Designing a minibinder against a mycobacterial heme-binding protein

A lysine stood out at the binding site of the target, a heme-binding protein from Mycobacterium: its charged tip paired with acidic residues of the starting binder, while tyrosine and leucine lay against it. Beyond it stretched a largely hydrophobic, helical surface with further basic residues. The binder was a 68-residue miniprotein of three helices.

Target sequence: MIPSCAACLILAPSAVAAPDPCSASGVAATASGVLNSASGYLDGHPDVNNVLTSAVNQSPAEAKSSVRGYFLSHVGEALELKGIAQPLLDLKGRCNSSVSPDQLAALFDALSAN

Starting binder, the first lead: SEEELEEALPFVYFILMLIQSLRAKSGGEKSRRRYQEWREELRPDFEEEMGKEGAELAFSLFDSIANN

Predicted structure:
């Protein structure tokens, strides 16, 4: 029973604004959450932040080698990053062809402008 | 374990592509060239993990960030 929808809206702010997680706004909300979680994780894990910062300044082949080399002995940290990114990749499996790339890109730009 | 690492690495690459997109957005020619190199090198990895349609959606997201 959801007679307290107004109260639910206050406690779950995204549920009413985006009732379909596969809508453009739902995907954008998930992407924003992933970016925020990644930023917080890297702030709390300087070694991981340093590895990724170095990797983006390398060629992709070098970066793949550096990232793999670090995470071979830090698998727990790789699994944390997997968990952080998982919600956005889960939308791909659930949403399949609900949102076009152009619609997603336009909405993401609008949210970034806020 | 190495099996767990192999499952997690594509997600790490996903985060790296987001970062590269943001750098290309605010960077000069070098950053945009680096983004294109990464885009091409990682395409097979993304296609293997999420299929061709999923990879295309992911790259549309990255391109949107990089070009705006």
């Amino acid at each position: 029973m959801i007679p307290s929808c107004a109260a639910c809206l206050i406690l779950a702010p995204s549920a009413v604004a985006a009732p379909d997680p596969c809508s453009a706004s739902g995907v954008a909300a998930t992407a924003s959450g992933v970016l925020n979680s990644a930023s917080g994780y890297l702030d709390g894990h300087p070694d991981v932040n340093n590895v990724l910062t170095s990797a983006v300044n390398q060629s992709p082949a070098e970066a793949k080698s550096s990232v793999r080399g670090y995470f071979l002995s830090h698998v727990g940290e790789a699994l944390e990053l997997k968990g952080i990114a998982q919600p956005l990749l889960d939308l791909k499996g659930r949403c399949n062809s609900s949102v076009s790339p152009d619609q997603l890109a336009a909405l993401f730009d609008a949210l970034s402008a806020n | 374990s190495e099996e767990e690492l192999e499952e997690a690495l594509p997600f790490v690459y996903f985060i790296l592509m987001l970062i590269q997109s943001l750098r290309a957005k605010s960077g000069g020619e070098k950053s945009r060239r680096r983004y294109q190199e990464w885009r091409e090198e990682l395409r097979p990895d993304f296609e293997e993990e999420m299929g061709k349609e999923g990879a295309e959606l992911a790259f549309s997201l990255f391109d949107s960030i990089a070009n705006n």

All structures and outcomes were computed rather than measured, with each effect judged by comparing predicted interfaces.

The first candidate changed binder Phe14 to Ile, Glu37 to Met, Asp45 to Glu and Ile65 to Met, which left the predicted interaction undisturbed. Ile14 largely gave up the ring's contact with target Leu88 and Leu89. Glu45 preserved the salt bridge to that lysine, target Lys64, and the methionines still met target Pro60 and Phe108. The starting design remained the current lead.

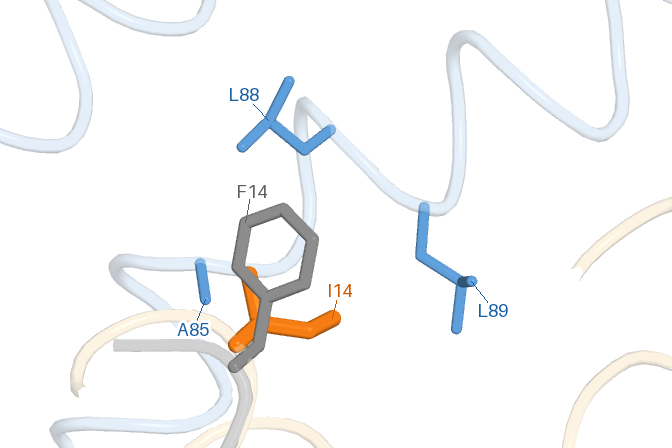
Phe14 to Ile near target Ala85, Leu88 and Leu89, with the old side chain gray, the new one orange and target residues blue. Only one of the repeated predictions is pictured each time, with dashes for its possible hydrogen bonds; the text goes by what most predictions agree on, which may be fewer bonds.

After Leu5 to Phe and Phe11 to Val, the binder was predicted to hold on about as tightly as the current lead. Phe5 reached further, to target Arg68 and Val75, while Val11 withdrew from target Ala85, Gln86 and Leu89. Gain and loss may have cancelled, and neither mutation was kept.

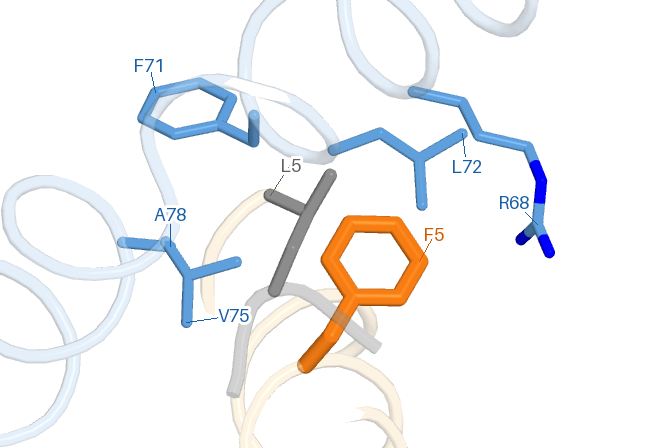
Leu5 to Phe beside target Arg68, Phe71, Leu72 and Val75.

Ala8 to Lys with Leu16 to Tyr made predicted binding far weaker, and both were discarded. Lys8 traded target Lys82 for Val75, and Tyr16 stayed against target Leu52 and Ala55. Binder Ile19 lost its contact with target Val56, and binder Gln20 its hydrogen bond there. Either bulkier side chain may have wedged the first helix away.

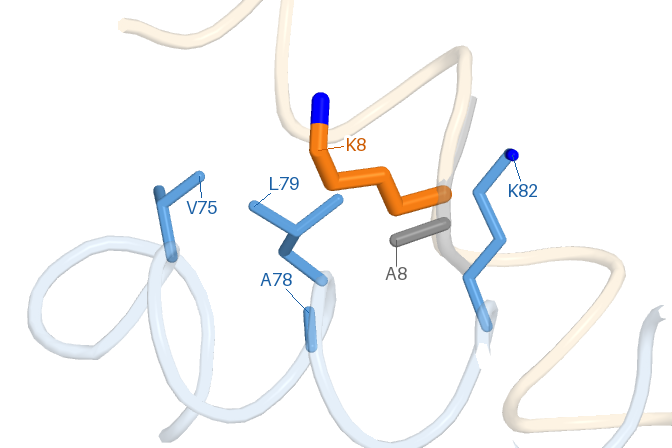
Ala8 to Lys among target Val75, Ala78, Leu79 and Lys82.

A look at Arg34 to Asn and Ser64 to Tyr suggested little effect on modelled binding, so the lead stood. Asn34 lost the arginine's hydrogen bonds to the backbone of target Asn57 and Gln58, while Tyr64 added target Leu104. Those bonds were perhaps dispensable, or offset by the new packing.

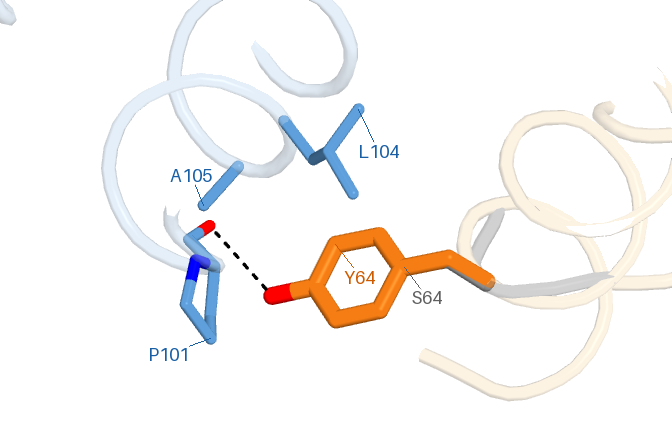
Ser64 to Tyr near target Leu104 and Ala105, with the old binder laid onto the new pose.

Carrying Glu2 to Arg, Val12 to Met, Glu37 to Met and Ile65 to Leu, the next candidate was expected to bind much like the current lead, and was set aside. Met12 extended from target Leu81 to Val67 and Phe71, but Leu65 let go of target Phe108. The binder also shifted, blurring each mutation's role.

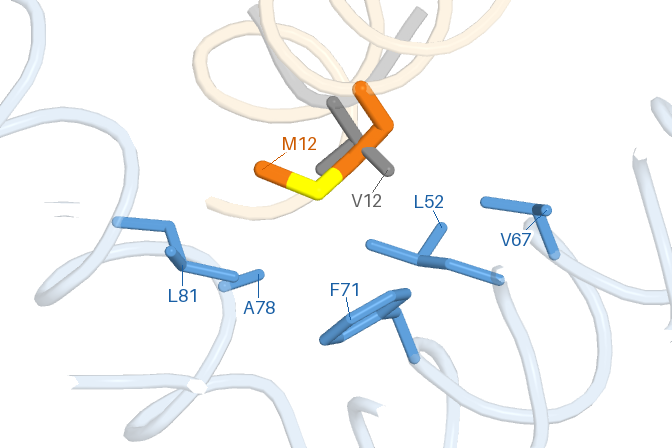
Val12 to Met facing target Val67, Phe71 and Leu81.

With Leu5 to Phe and Glu7 to Ala, the computed interaction was essentially unchanged, as was the lead. The ring again added target Arg68 and Val75, while Ala7 gave up the salt bridge to target Lys82, possibly an even trade of charge pairing for packing.

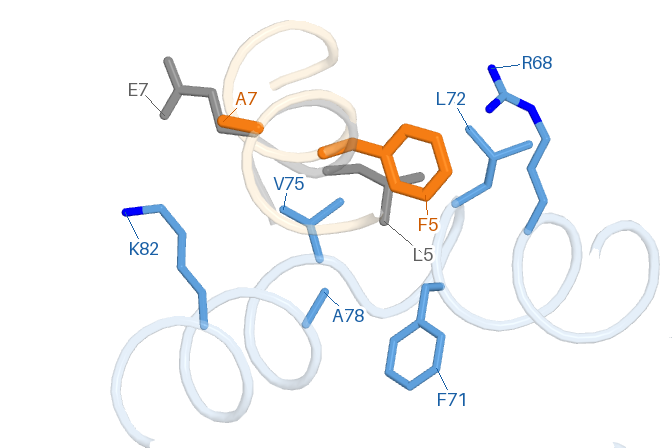
Leu5 to Phe and Glu7 to Ala near target Arg68, Phe71, Val75 and Lys82.

After Glu4 to Asp, Leu9 to Met, Val12 to Ile and Leu42 to Phe, the binder was predicted to grip more tightly, and it became the current lead. Asp4 and Met9 kept their predecessors' partners. Ile12 added target Phe71 and Ala78 to Leu81, and Phe42 covered target Pro60 as well as Lys64. Fuller hydrophobic packing was a plausible cause, though no mutation was tested alone.

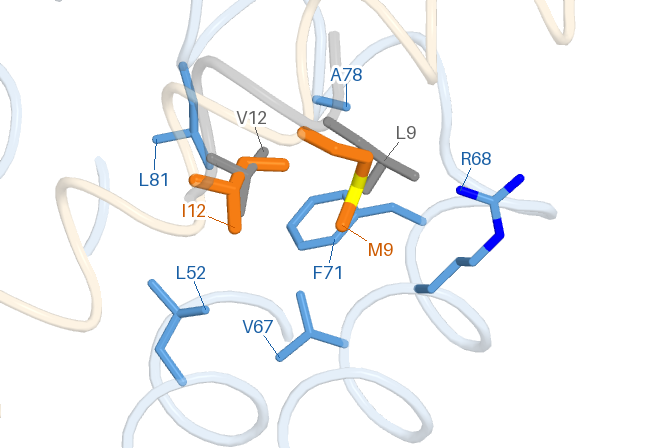
Val12 to Ile and Leu9 to Met against target Arg68, Phe71, Ala78 and Leu81.

Ala8 to Gly and Ile15 to Leu made no real difference to predicted binding and were not kept. Gly8 only grazed target Ala78 and Lys82, and Leu15 left target Leu81. Binder Phe11 picked up target Val34, Ala38 and Leu81, which may have compensated.

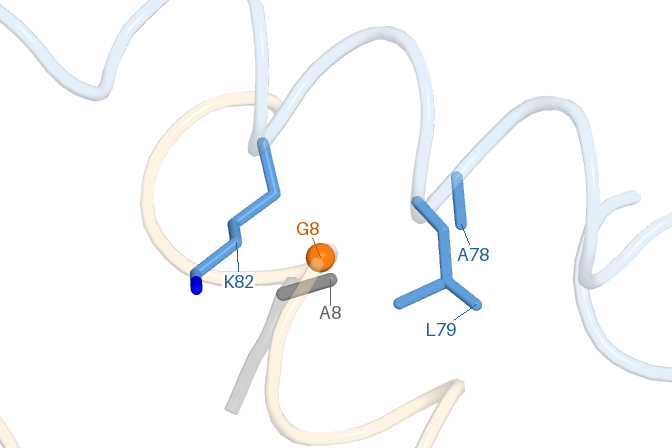
Ala8 to Gly opposite target Ala78, Leu79 and Lys82.

Leu5 to Phe with Ile65 to Val seemed neutral for modelled binding, leaving the lead in place. Phe5 spread over the same patch as before, but binder Ile12 slipped off target Ala78. Val65 merely brushed target Leu111, from a position that had lacked a lasting contact in the lead.

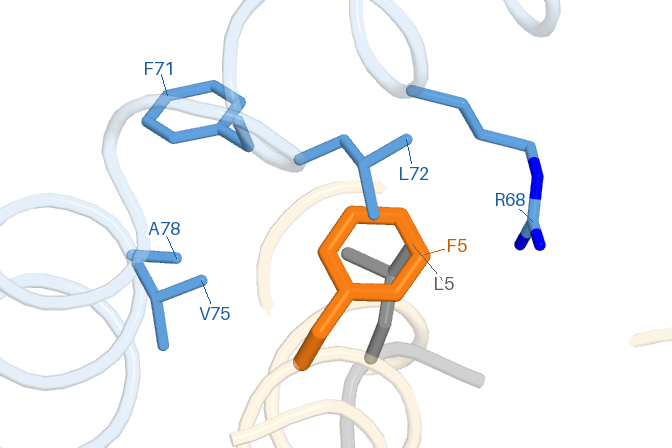
Leu5 to Phe with target Phe71, Leu72, Val75 and Ala78.

Due to Glu6 to Phe and Phe42 to Gln, the predicted interaction was severely undermined, and the candidate was dropped. Phe6 touched target Arg68 but could not replace the salt bridge, and polar Gln42 fell away from target Pro60 and Lys64. Either loss, or both, could have been responsible.

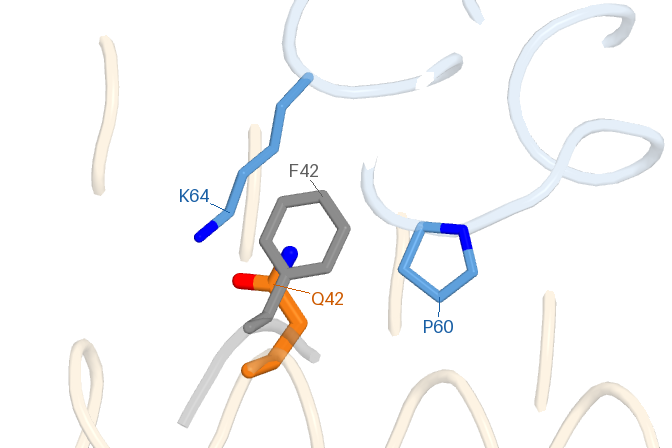
Phe42 to Gln near target Pro60 and Lys64.

Carrying Pro10 to Val and Ser60 to Ala, the candidate was computed to be a stronger binder and took over as the current lead. Ala60 met target Phe108, which the serine had not held. Position 10 stayed off the interface, although removing a proline may have steadied the helix. Binder Asp4 moved from target Leu79 to a salt bridge with Lys82, while binder Leu5 loosened from target Phe71 and Leu72.

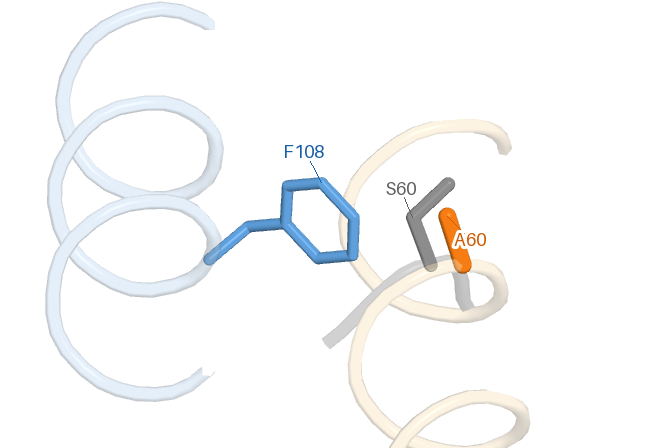
Ser60 to Ala beside target Phe108.

After Phe14 to Ile, Ile15 to Gly, Glu41 to Ser and Ala58 to Gly, the binder was predicted to hold on more loosely than the current lead, which stayed. Ser41 hydrogen-bonded to target Lys64 but lost the salt bridge and the contact with target Ala61. The other positions had little or no contact, though the flexible glycines may have destabilized their helices.

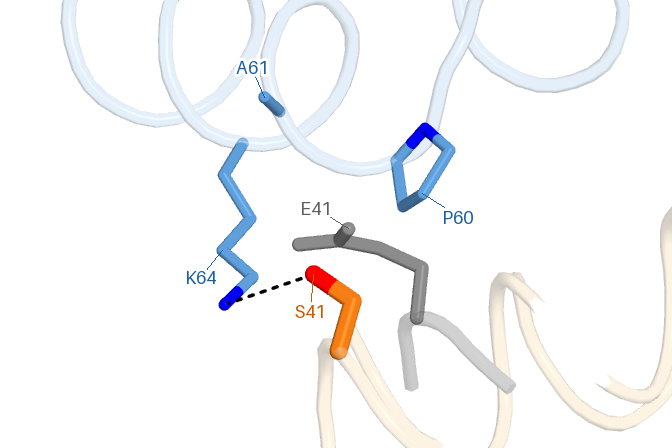
Glu41 to Ser near target Pro60, Ala61 and Lys64.

Asp4 to Gln, Ile15 to Val, Gln20 to Leu and Arg23 to Tyr made computed binding weaker and were rejected. Uncharged Gln4 lost the salt bridge to target Lys82, and Val15 lost a faint touch on target Ala38. Leu20 and Tyr23 rested against target Val56 without the former hydrogen bonds to its backbone and to target Asn57. Packing apparently did not make up for polar pairing.

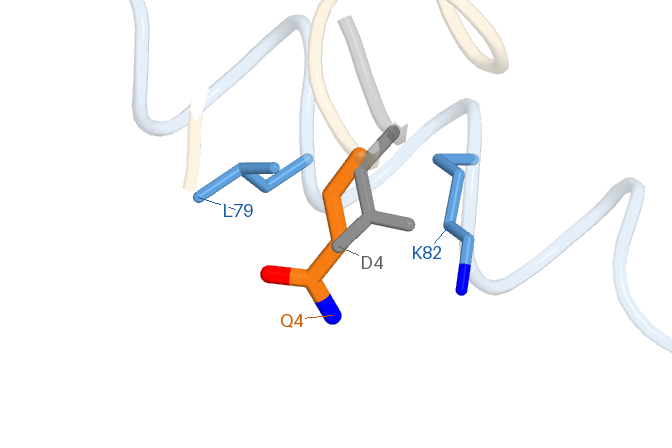
Asp4 to Gln beside target Leu79 and Lys82.

A check of Phe14 to Trp and Leu61 to Phe showed about the same predicted binding, and neither was retained. Position 14 remained out of steady contact, while Phe61 kept target Phe108 but lost Leu111. The larger rings seemed to find little extra surface to cover.

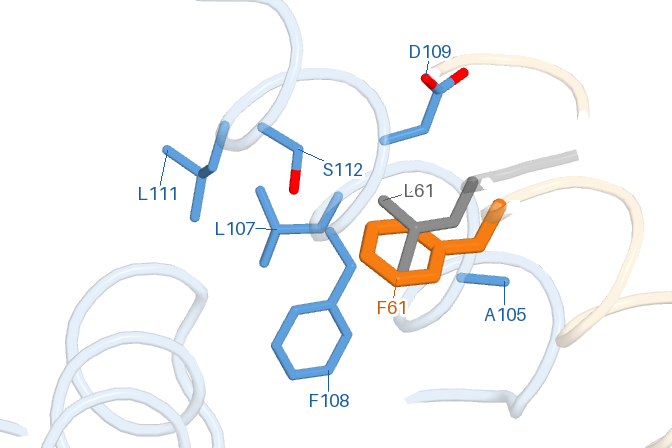
Leu61 to Phe near target Phe108 and Leu111.

Carrying Leu5 to Phe, Ala8 to Gly, Ser21 to Ala and Glu48 to Arg, the candidate was expected to bind more strongly and became the current lead. Phe5 settled onto target Phe71, Leu72, Val75 and Ala78, a patch the leucine had only skimmed, while Gly8 eased off target Ala78 and Lys82. Positions 21 and 48 had no lasting target contact. Earlier candidates with Phe5 had been neutral, so the gain may have depended on the altered lead or the accompanying mutations.

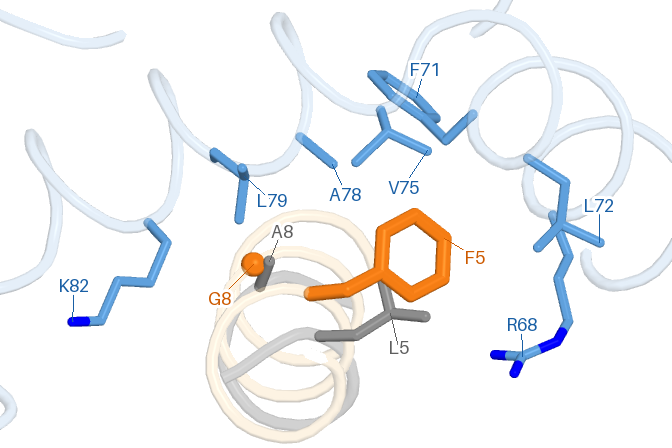
Leu5 to Phe and Ala8 to Gly along target Phe71, Leu72, Val75, Ala78 and Lys82.

Due to Tyr13 to Gln, Leu16 to Val, Trp38 to Tyr and Glu41 to Gln, the modelled interaction was weakened, and the lead stood. Target Lys64 lost its salt bridge to binder position 41 and most of its contact with position 13. Val16 exchanged target Leu52 for Val56, while Tyr38 left Val56 and hydrogen-bonded to the nearby target backbone. Uncovering the lysine was one possible cause.

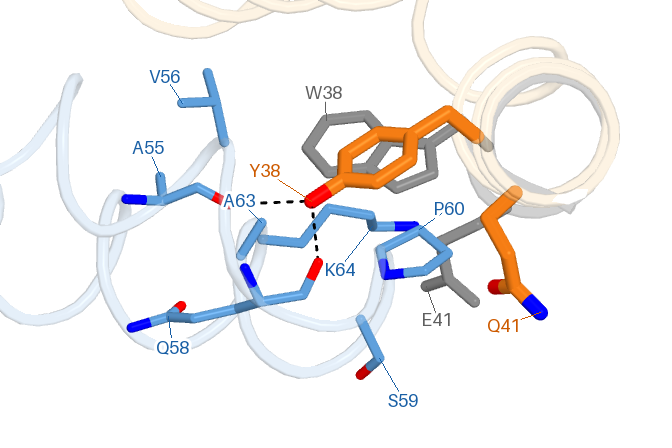
Trp38 to Tyr and Glu41 to Gln around target Ala55, Gln58, Pro60 and Lys64.

The best design overall, predicted to bind far better than the start, carried the new residues Asp4, Phe5, Gly8, Met9, Val10, Ile12, Ala21, Phe42, Arg48 and Ala60. Its interface was modelled with confidence.

Final binder: SEEDFEEGMVFIYFILMLIQALRAKSGGEKSRRRYQEWREEFRPDFEREMGKEGAELAFALFDSIANN

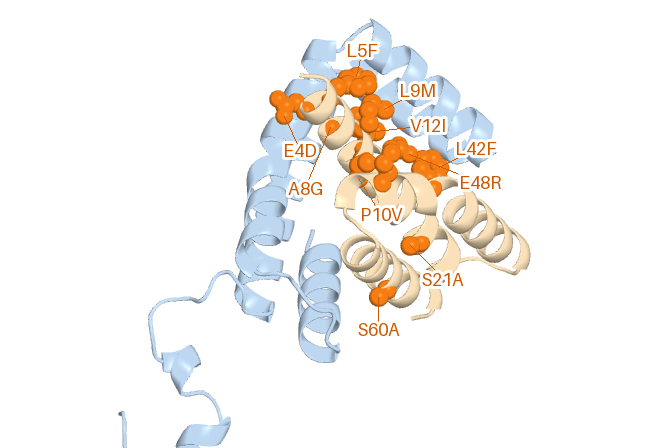
The final complex, with the target pale blue, the binder pale orange and side chains that differ from the start as orange spheres.

The predictions favored a hydrophobic face on the binder's first helix: Phe5, Met9 and Ile12 around target Phe71, Phe11 against target Val34 and Leu81, and Leu16 on target Leu52. On the second helix they favored aromatic Trp38 and Phe42 over target Pro60. Acidic binder residues matched the target's basic ones, with Asp4 and Glu7 at Lys82, Glu6 at Arg68, and Glu41 and Asp45 at Lys64. Binder Gln20 and Arg23 donated hydrogen bonds to the backbone of target Val56.

Changes to avoid, by these predictions, included lysine at binder position 8 with tyrosine at 16, glutamine at 42, glycines at 15 and 58, loss of the charge at 4, 6 or 41, and loss of the hydrogen bonds at 20 and 23. Binder positions 34, 37, 64 and 65 appeared tolerant. Because every candidate combined mutations, each single-position preference remained an inference.